# Reading a nanobody interface on a BrnT family toxin

A glutamate sits in a loop just past a hydrophobic stretch of strand on the target, a BrnT family toxin from Verrucomicrobiota. In the starting model, all three CDRs of a 121-residue nanobody converged on it. Every structure and effect described here came from computational prediction, and none was measured.

Target sequence: MEFDWINSPAGLGDLTPREVEETFEDPFSIRLLPELDDSSDARYFILGRAVSGKLLFTVFWTDGKRYRIIQSRVMTEAEAGFYERKNAELNN

Starting nanobody: QVQLVESGGGSVQAGGSLRLSCAASGYTSSILSTAWFRQAPGKGDERVAVIRIRSGSTNYADSVKGRFTISQDNAKNTVYLQMNSLKPEDTALYYCASADLILGETFYANWGQGTQVTVSS

Backbone model:
Amino acid sequence: MEFDWINSPAGLGDLTPREVEETFEDPFSIRLLPELDDSSDARYFILGRAVSGKLLFTVFWTDGKRYRIIQSRVMTEAEAGFYERKNAELNN
Amino acid sequence: QVQLVESGGGSVQAGGSLRLSCAASGYTSSILSTAWFRQAPGKGDERVAVIRIRSGSTNYADSVKGRFTISQDNAKNTVYLQMNSLKPEDTALYYCASADLILGETFYANWGQGTQVTVSS
Repeated sequence: MEFDWINSPAGLGDLTPREVEETFEDPFSIRLLPELDDSSDARYFILGRAVSGKLLFTVFWTDGKRYRIIQSRVMTEAEAGFYERKNAELNN
Repeated sequence: QVQLVESGGGSVQAGGSLRLSCAASGYTSSILSTAWFRQAPGKGDERVAVIRIRSGSTNYADSVKGRFTISQDNAKNTVYLQMNSLKPEDTALYYCASADLILGETFYANWGQGTQVTVSS
């Protein structure tokens, strides 16, 4: 997995590139693709947890080998709730 | 959560056929649609076929229309991709994804690991 930070979006705020990369290593991460977005330029969303415990929402493009981060931020309450519910289902 | 497991990939000569299976388990009643995607190295993901579970309606990428058929067996929670008249350019990792209603929108949120299809001349 190779990240393209050279063309990364403006400002991660207080987030670091490493924190964003960590969410892709989260075994409970959730990858979302809007059903209506079937173009070759599709923008994927990932909901994932960094090592610090931060819950991040990240928008990215990928060709399967390279990953270009377009946006990353802390999850909203609704997003975090969905993430936690989905993973609670896995744990009974 | 929904788990998806693909099978049926392999190597075949051009002109041949393969049938891929996507078996779903878990909260399968939440699935609104299931799609097959493919990824060749250096190319973005391509959605090749989709089936809406309730209506049975289907849609295909132009590159596979007339050669691939998506179908379902709801009793087995399984979606199939019948691939006929295979070409070397069909060589890719094929994976299925299922779509759910999430936060008011429909997303592909459940992804299989994929099954490799290799078409040789």

Nanobody numbering is sequential and follows no antibody scheme. The glutamate was the target's Glu35, and the nanobody's CDR3 lay along the strand leading to it. All mutations were in the nanobody, and each variant was compared with the template, the best design so far.

## 1. p.Arg52Tyr + p.Tyr108Asp

Here p.Arg52Tyr + p.Tyr108Asp sharply lowered predicted binding. Arg52 in CDR2 had formed a salt bridge with the target's Glu35, while Tyr108 in CDR3 had packed against target Leu33 and Glu35. The variant had no reliable pose. Losing the charge pair and placing a carboxylate near Glu35 could both have hurt.

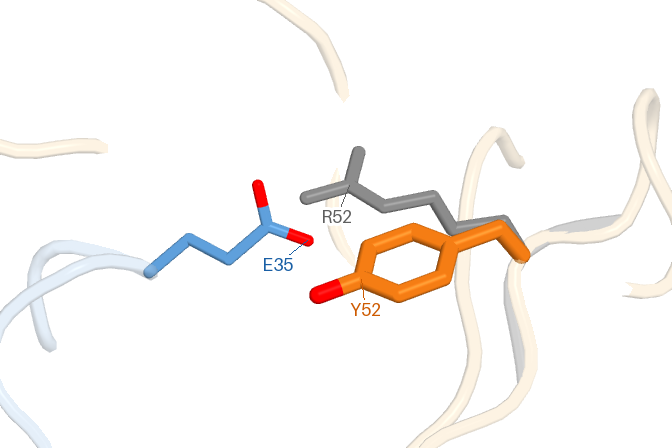
Mutation p.Arg52Tyr near target Glu35, overlaid on the template pose, with the old side chain gray, the new one orange and the target blue. These views use one predicted model apiece and draw its polar contacts as dashes; the text follows the consensus of the predictions, so the two can differ.

## 2. p.Thr106Ile + p.Ala109Val

The p.Thr106Ile + p.Ala109Val variant's engagement with the target likely intensified. Ile106 kept threonine's backbone hydrogen bond and packing with target Glu35. Ala109 had only grazed target Ile30, Arg31 and Leu32, whereas Val109 packed against Leu32. Extra nonpolar surface plausibly helped, though neither CDR3 mutation was tested alone. This became the template.

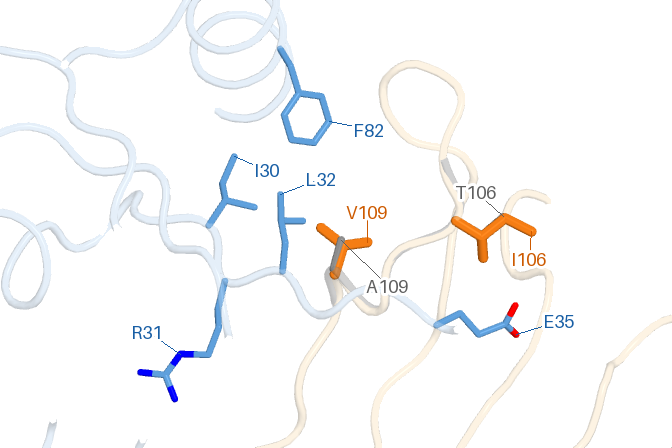
Mutations p.Thr106Ile and p.Ala109Val with target Ile30, Arg31, Leu32, Glu35 and Phe82.

## 3. p.Phe107Ser + p.Asn110Ser

Relative to the template, p.Phe107Ser + p.Asn110Ser made the predicted interaction much weaker, leaving no trustworthy pose. Phe107 had covered a hydrophobic patch of target Leu32, Leu33, Pro34 and Phe45, while Asn110 had only brushed target Lys86. Replacing the ring with a small polar group was the likelier cause.

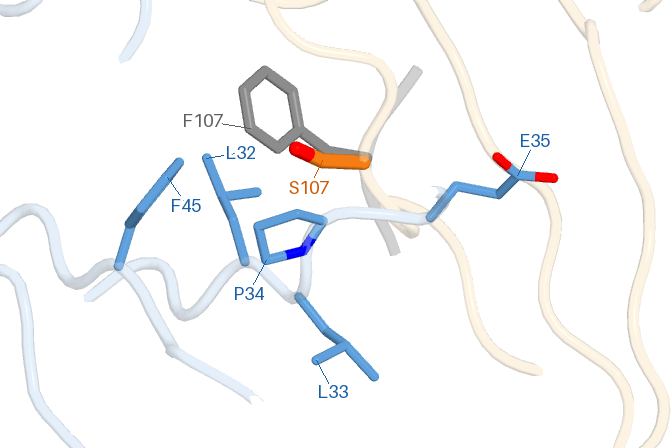
Mutation p.Phe107Ser with target Leu32, Leu33, Pro34, Glu35 and Phe45.

## 4. p.Phe107Tyr + p.Tyr108Phe

Here p.Phe107Tyr + p.Tyr108Phe raised predicted binding. Both rings kept their packing partners, and position 108 kept its backbone hydrogen bond with target Leu33. The nanobody's framework Arg47 gained hydrogen bonds to the backbone of target Pro34 and Asp37. The loop may have seated better, but the contacts did not reveal which mutation mattered. Both were carried forward.

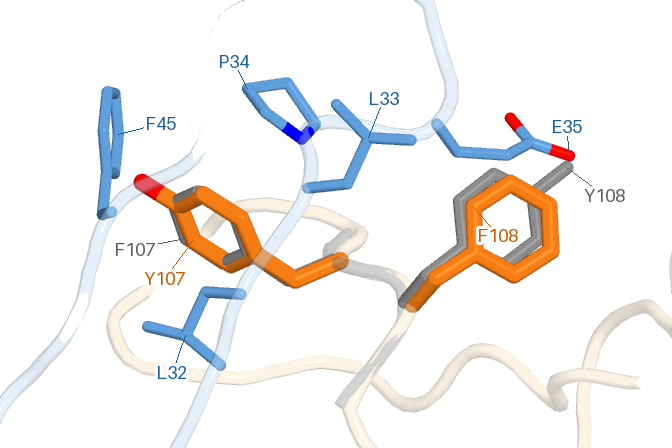
Mutations p.Phe107Tyr and p.Tyr108Phe with target Leu32, Leu33, Pro34, Glu35 and Phe45.

## 5. p.Ile106Val + p.Tyr107His

The p.Ile106Val + p.Tyr107His variant's engagement likely faded a great deal. Both positions retained their contacts, although nanobody Arg47 lost its bond to the target's Pro34 backbone. That small change hardly explained the drop. Histidine, being smaller and more polar than tyrosine, may have suited the hydrophobic patch poorly.

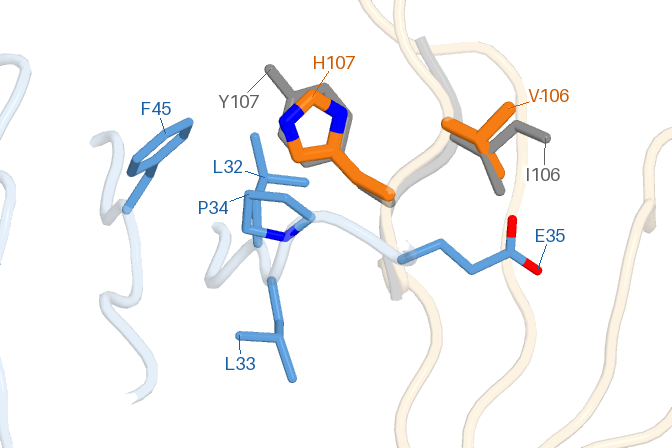
Mutations p.Ile106Val and p.Tyr107His with target Leu32, Leu33, Pro34, Glu35 and Phe45.

## 6. p.Ile106Val + p.Tyr107Phe

Relative to the template, p.Ile106Val + p.Tyr107Phe left the predicted interaction about the same, and the template stayed. Val106 still held target Glu35, and Phe107 covered the same patch as tyrosine. This variant differed from the previous one only at 107, pointing to histidine as the earlier problem. Tyrosine's hydroxyl looked dispensable.

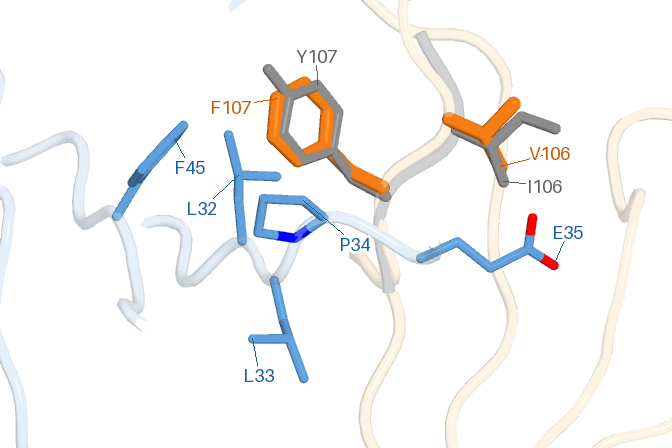
Mutations p.Ile106Val and p.Tyr107Phe with target Leu32, Leu33, Pro34, Glu35 and Phe45.

## 7. p.Leu103Ile + p.Ile106Val

Here p.Leu103Ile + p.Ile106Val lowered predicted binding. Leu103 in CDR3 had rested on the target's helical Ala78 and Glu79. Isoleucine kept these and added Phe82, while Val106 preserved the Glu35 contacts, so no lost contact explained the result. Valine had seemed tolerated in variant 6, making isoleucine's branching near the backbone the suspect.

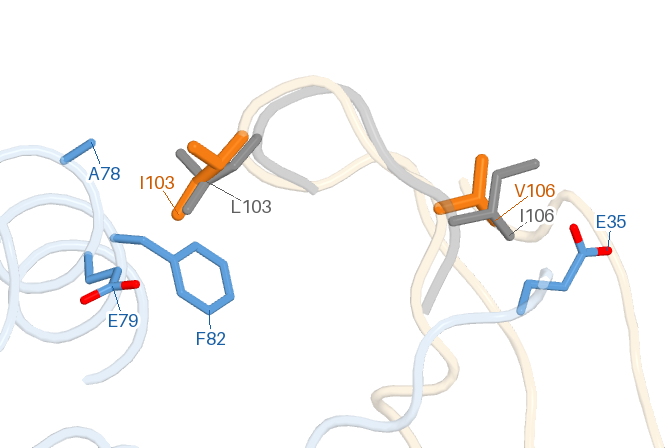
Mutations p.Leu103Ile and p.Ile106Val with target Glu35, Ala78, Glu79 and Phe82.

## 8. p.Phe108Asp + p.Asn110Gln

The p.Phe108Asp + p.Asn110Gln variant's engagement likely fell steeply, and its placement was uncertain. Asn110 had little contact to lose, but Phe108 had packed against target Leu33 and Glu35. As in variant 1, aspartate probably fitted badly between a leucine and another acid.

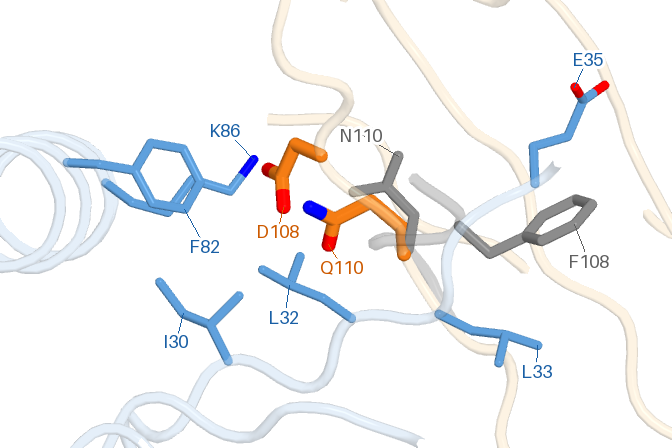
Mutations p.Phe108Asp and p.Asn110Gln overlaid on the template pose, near target Leu33, Glu35 and Lys86.

## 9. p.Tyr107Leu + p.Phe108Leu

Relative to the template, p.Tyr107Leu + p.Phe108Leu made the predicted interaction far weaker, with no dependable pose. The two rings had covered the target from Leu32 to Glu35, along with Phe45. Leucines kept the nonpolar character, which suggested that shape or reach also mattered at one or both positions.

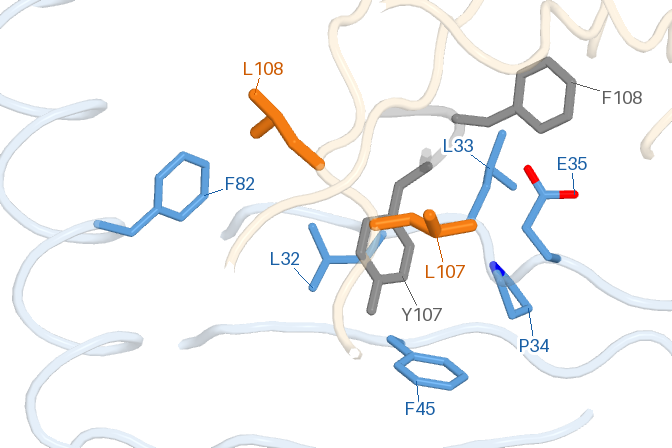
Mutations p.Tyr107Leu and p.Phe108Leu with target Leu32, Leu33, Pro34, Glu35 and Phe45.

## 10. p.Ser33Arg + p.Phe108Arg

Here p.Ser33Arg + p.Phe108Arg greatly lowered predicted binding, and no convincing complex emerged. The nanobody's Ser33, in CDR1, had hydrogen-bonded to target Glu35. Arginines might seem natural partners for that acid, but nanobody Arg52 already paired with it. Crowding, or losing Phe108's packing on target Leu33, may have outweighed any attraction.

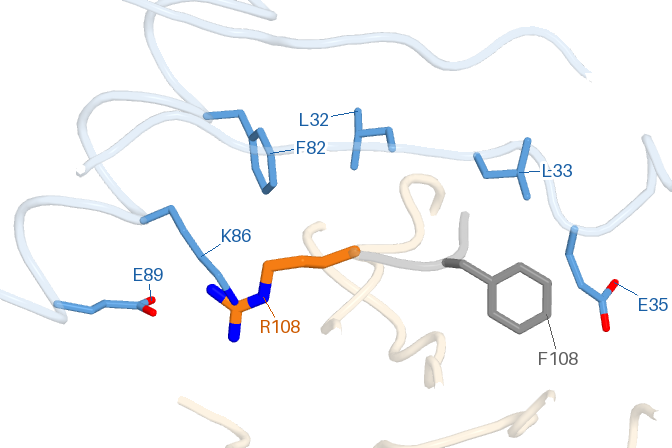
Mutation p.Phe108Arg overlaid on the template pose, near target Leu32, Leu33, Glu35 and Phe82.

## 11. p.Ile106Asn + p.Tyr107Arg

The p.Ile106Asn + p.Tyr107Arg variant's engagement likely dropped heavily, and it could not be placed reliably. Ile106 had lain against target Glu35, and Tyr107 on the hydrophobic patch. Burying arginine's charge there would probably be costly, although asparagine may have contributed too.

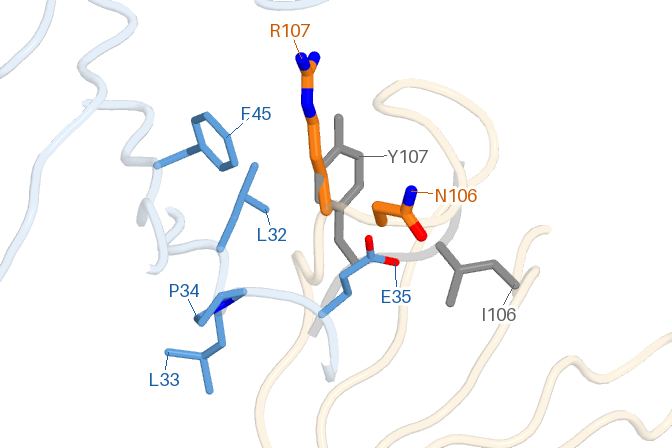
Mutations p.Ile106Asn and p.Tyr107Arg with target Leu32, Leu33, Pro34, Glu35 and Phe45.

## 12. p.Arg52Gly + p.Tyr107Ile

Relative to the template, p.Arg52Gly + p.Tyr107Ile made the predicted interaction much weaker and left the pose unresolved. Glycine could not replace Arg52's salt bridge to target Glu35, and isoleucine may have been too short to reach across the patch around target Phe45. The two effects could not be separated.

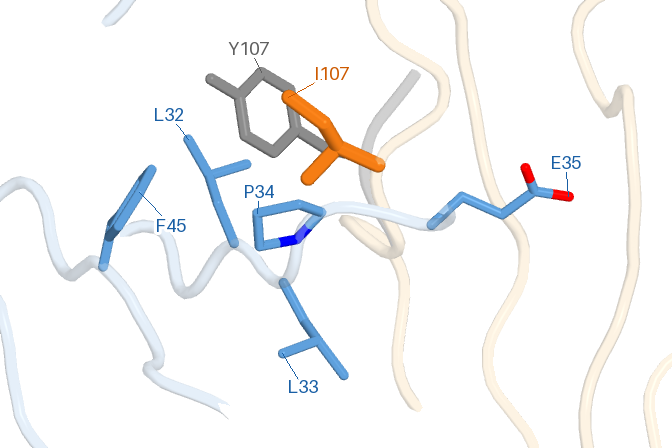
Mutation p.Tyr107Ile overlaid on the template pose, near target Leu32, Leu33, Pro34, Glu35 and Phe45.

## 13. p.Phe108Ser + p.Val109Tyr

Here p.Phe108Ser + p.Val109Tyr cut predicted binding severely, with no credible pose. Serine removed the ring that had rested on target Leu33, while tyrosine added bulk where valine had fitted against target Leu32. A gap beside an overfilled spot was a plausible explanation.

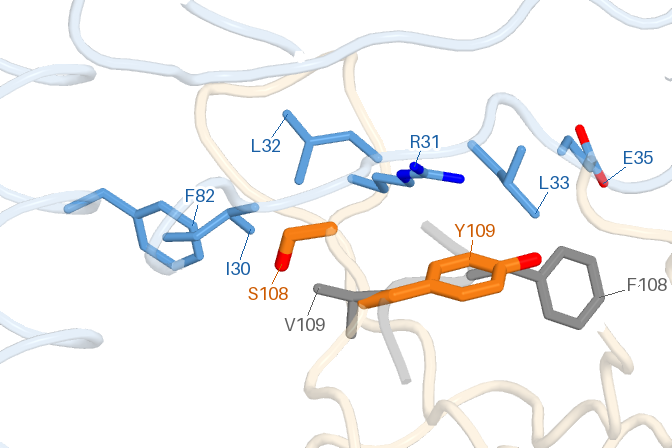
Mutations p.Phe108Ser and p.Val109Tyr with target Arg31, Leu32, Leu33, Glu35 and Phe82.

## 14. p.Tyr107Met + p.Phe108Asn

The p.Tyr107Met + p.Phe108Asn variant's engagement likely faded drastically, and its docking was uncertain. Both rings on the target's Leu32 to Glu35 stretch were gone. Methionine at least remained nonpolar, whereas asparagine offered target Leu33 a small polar amide, making it the likelier liability.

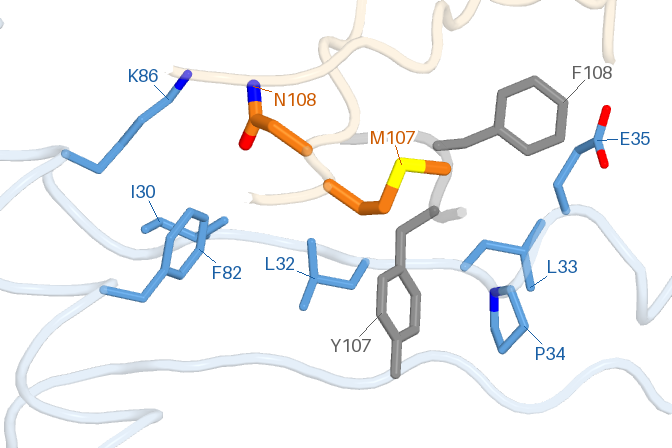
Mutations p.Tyr107Met and p.Phe108Asn overlaid on the template pose, near target Leu32, Leu33, Pro34 and Glu35.

## 15. p.Ile102Asp + p.Tyr107Lys

Relative to the template, p.Ile102Asp + p.Tyr107Lys made the predicted interaction far weaker, without a settled pose. Ile102 in CDR3 had packed against target Phe82, and Tyr107 against the patch around target Leu32. Both mutations put charges on nonpolar surfaces, probably with little compensation for shedding water.

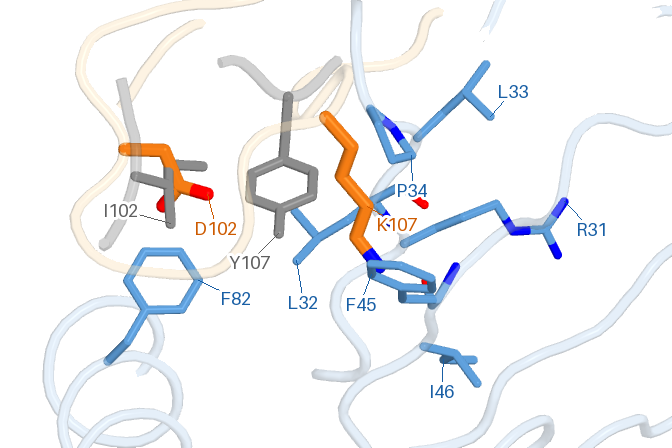
Mutations p.Ile102Asp and p.Tyr107Lys overlaid on the template pose, near target Leu32, Pro34, Phe45 and Phe82.

## 16. p.Tyr107Met + p.Asn110Asp

Here p.Tyr107Met + p.Asn110Asp raised predicted binding, and the pair entered the template. Met107 no longer packed on target Leu33 but still reached Leu32, Pro34 and Phe45. Asp110 turned a glancing contact with target Lys86 into a salt bridge.

Elsewhere, nanobody Gly44 gained a backbone hydrogen bond with target Asp63, and nanobody Ile102 and Glu105 gained packing on target Leu32 and Pro34, respectively. The charge pair was an appealing explanation, but neither mutation was isolated. Methionine's fit here also strengthened the case against Asn108 in variant 14.

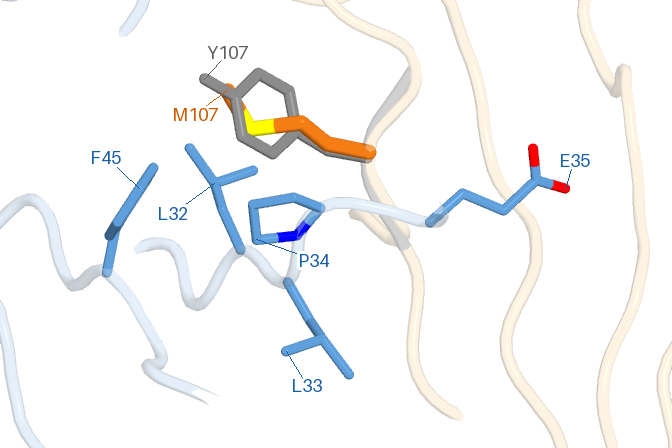
Mutation p.Tyr107Met with target Leu32, Leu33, Pro34, Glu35 and Phe45.

## 17. p.Ser33Ala + p.Asp110Gln

The p.Ser33Ala + p.Asp110Gln variant's engagement likely faded. Alanine lacked the hydroxyl that had bonded to target Glu35, and neutral Gln110 only skimmed target Lys86. The new contacts from nanobody Gly44 and Glu105 also disappeared. Either polar interaction, or both, could have accounted for the loss.

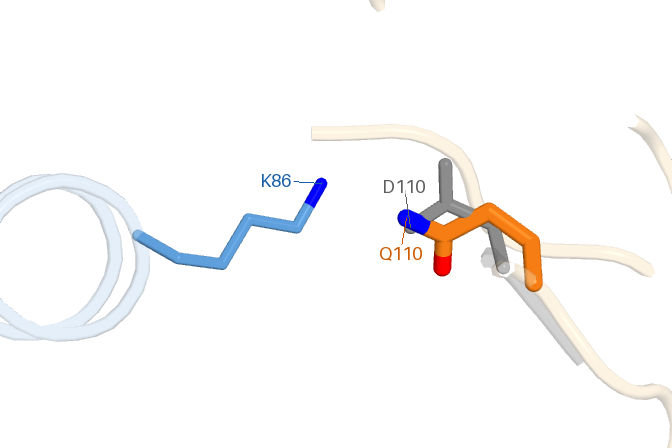
Mutation p.Asp110Gln with target Lys86.

## 18. p.Phe108Met + p.Val109Glu

Relative to the template, p.Phe108Met + p.Val109Glu made the predicted interaction much weaker, and no reliable pose remained. Methionine may not have matched the ring's flat packing on target Leu33 and Glu35. Glutamate also put a charge where valine had touched target Leu32, so methionine alone could not be blamed.

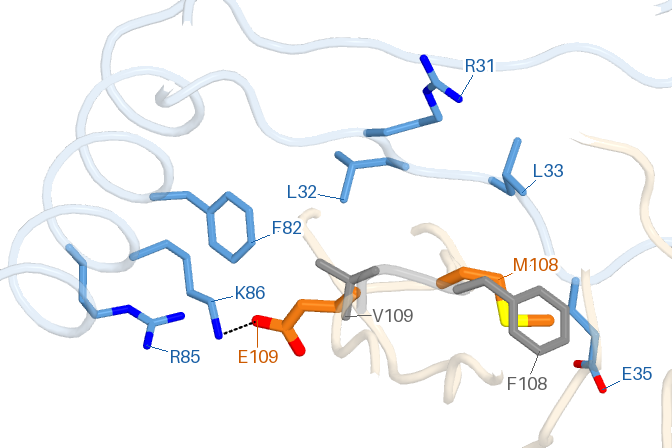
Mutations p.Phe108Met and p.Val109Glu with target Leu32, Leu33, Glu35, Phe82 and Lys86.

## 19. p.Arg52Tyr + p.Val109Phe

Here p.Arg52Tyr + p.Val109Phe lowered predicted binding substantially. Tyr52 packed against target Glu35 but could not form the salt bridge, and Phe109 contacted target Phe82 instead of Leu32. Nanobody Gly44 and Arg47 lost their bonds to the backbone of target Asp63 and Asp37, respectively, suggesting that the bulkier residues had shifted the fit.

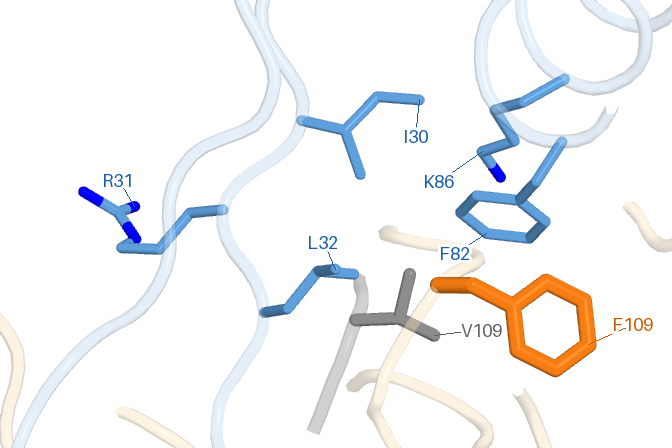
Mutation p.Val109Phe with target Ile30, Arg31, Leu32, Phe82 and Lys86.

## What the predictions favored

Variant 16 was the best overall, with a confidently modelled interface and far better predicted binding than the start. It carried p.Thr106Ile + p.Phe107Met + p.Tyr108Phe + p.Ala109Val + p.Asn110Asp.

Final nanobody: QVQLVESGGGSVQAGGSLRLSCAASGYTSSILSTAWFRQAPGKGDERVAVIRIRSGSTNYADSVKGRFTISQDNAKNTVYLQMNSLKPEDTALYYCASADLILGEIMFVDWGQGTQVTVSS

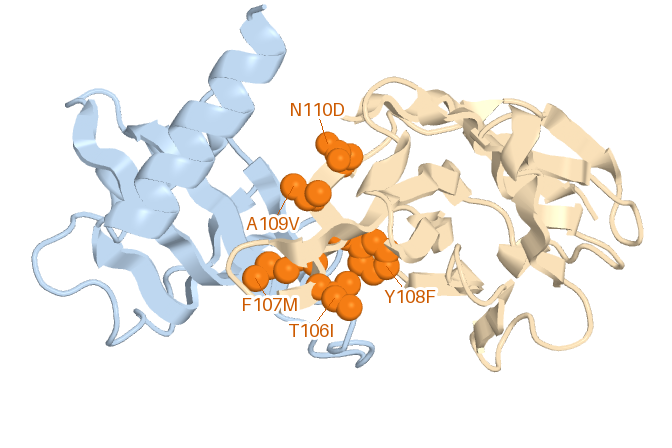
The final complex, with the target pale blue, the nanobody pale orange and side chains differing from the start as orange spheres.

The predictions favored a CDR3 that bonded backbone to backbone with target Leu33 and Glu35, through positions 108 and 106, and covered the nearby nonpolar surface. That meant isoleucine or valine at 106, methionine, tyrosine or phenylalanine at 107, an aromatic ring at 108 and a compact valine at 109. Nanobody Ile102 and Leu103 extended the packing onto the target's helix.

Around that core, the favored design met target Glu35 with nanobody Arg52 and Ser33, and target Lys86 with Asp110. The nanobody's framework Phe37, Asp45, Arg47 and Trp111 also made contacts but were never varied.

Because mutations came in pairs, most individual preferences remained inferences. The predictions argued against histidine, serine or a charge at 107, losing the ring at 108, bulk or charge at 109, a charge at 102, isoleucine at 103, and giving up Arg52.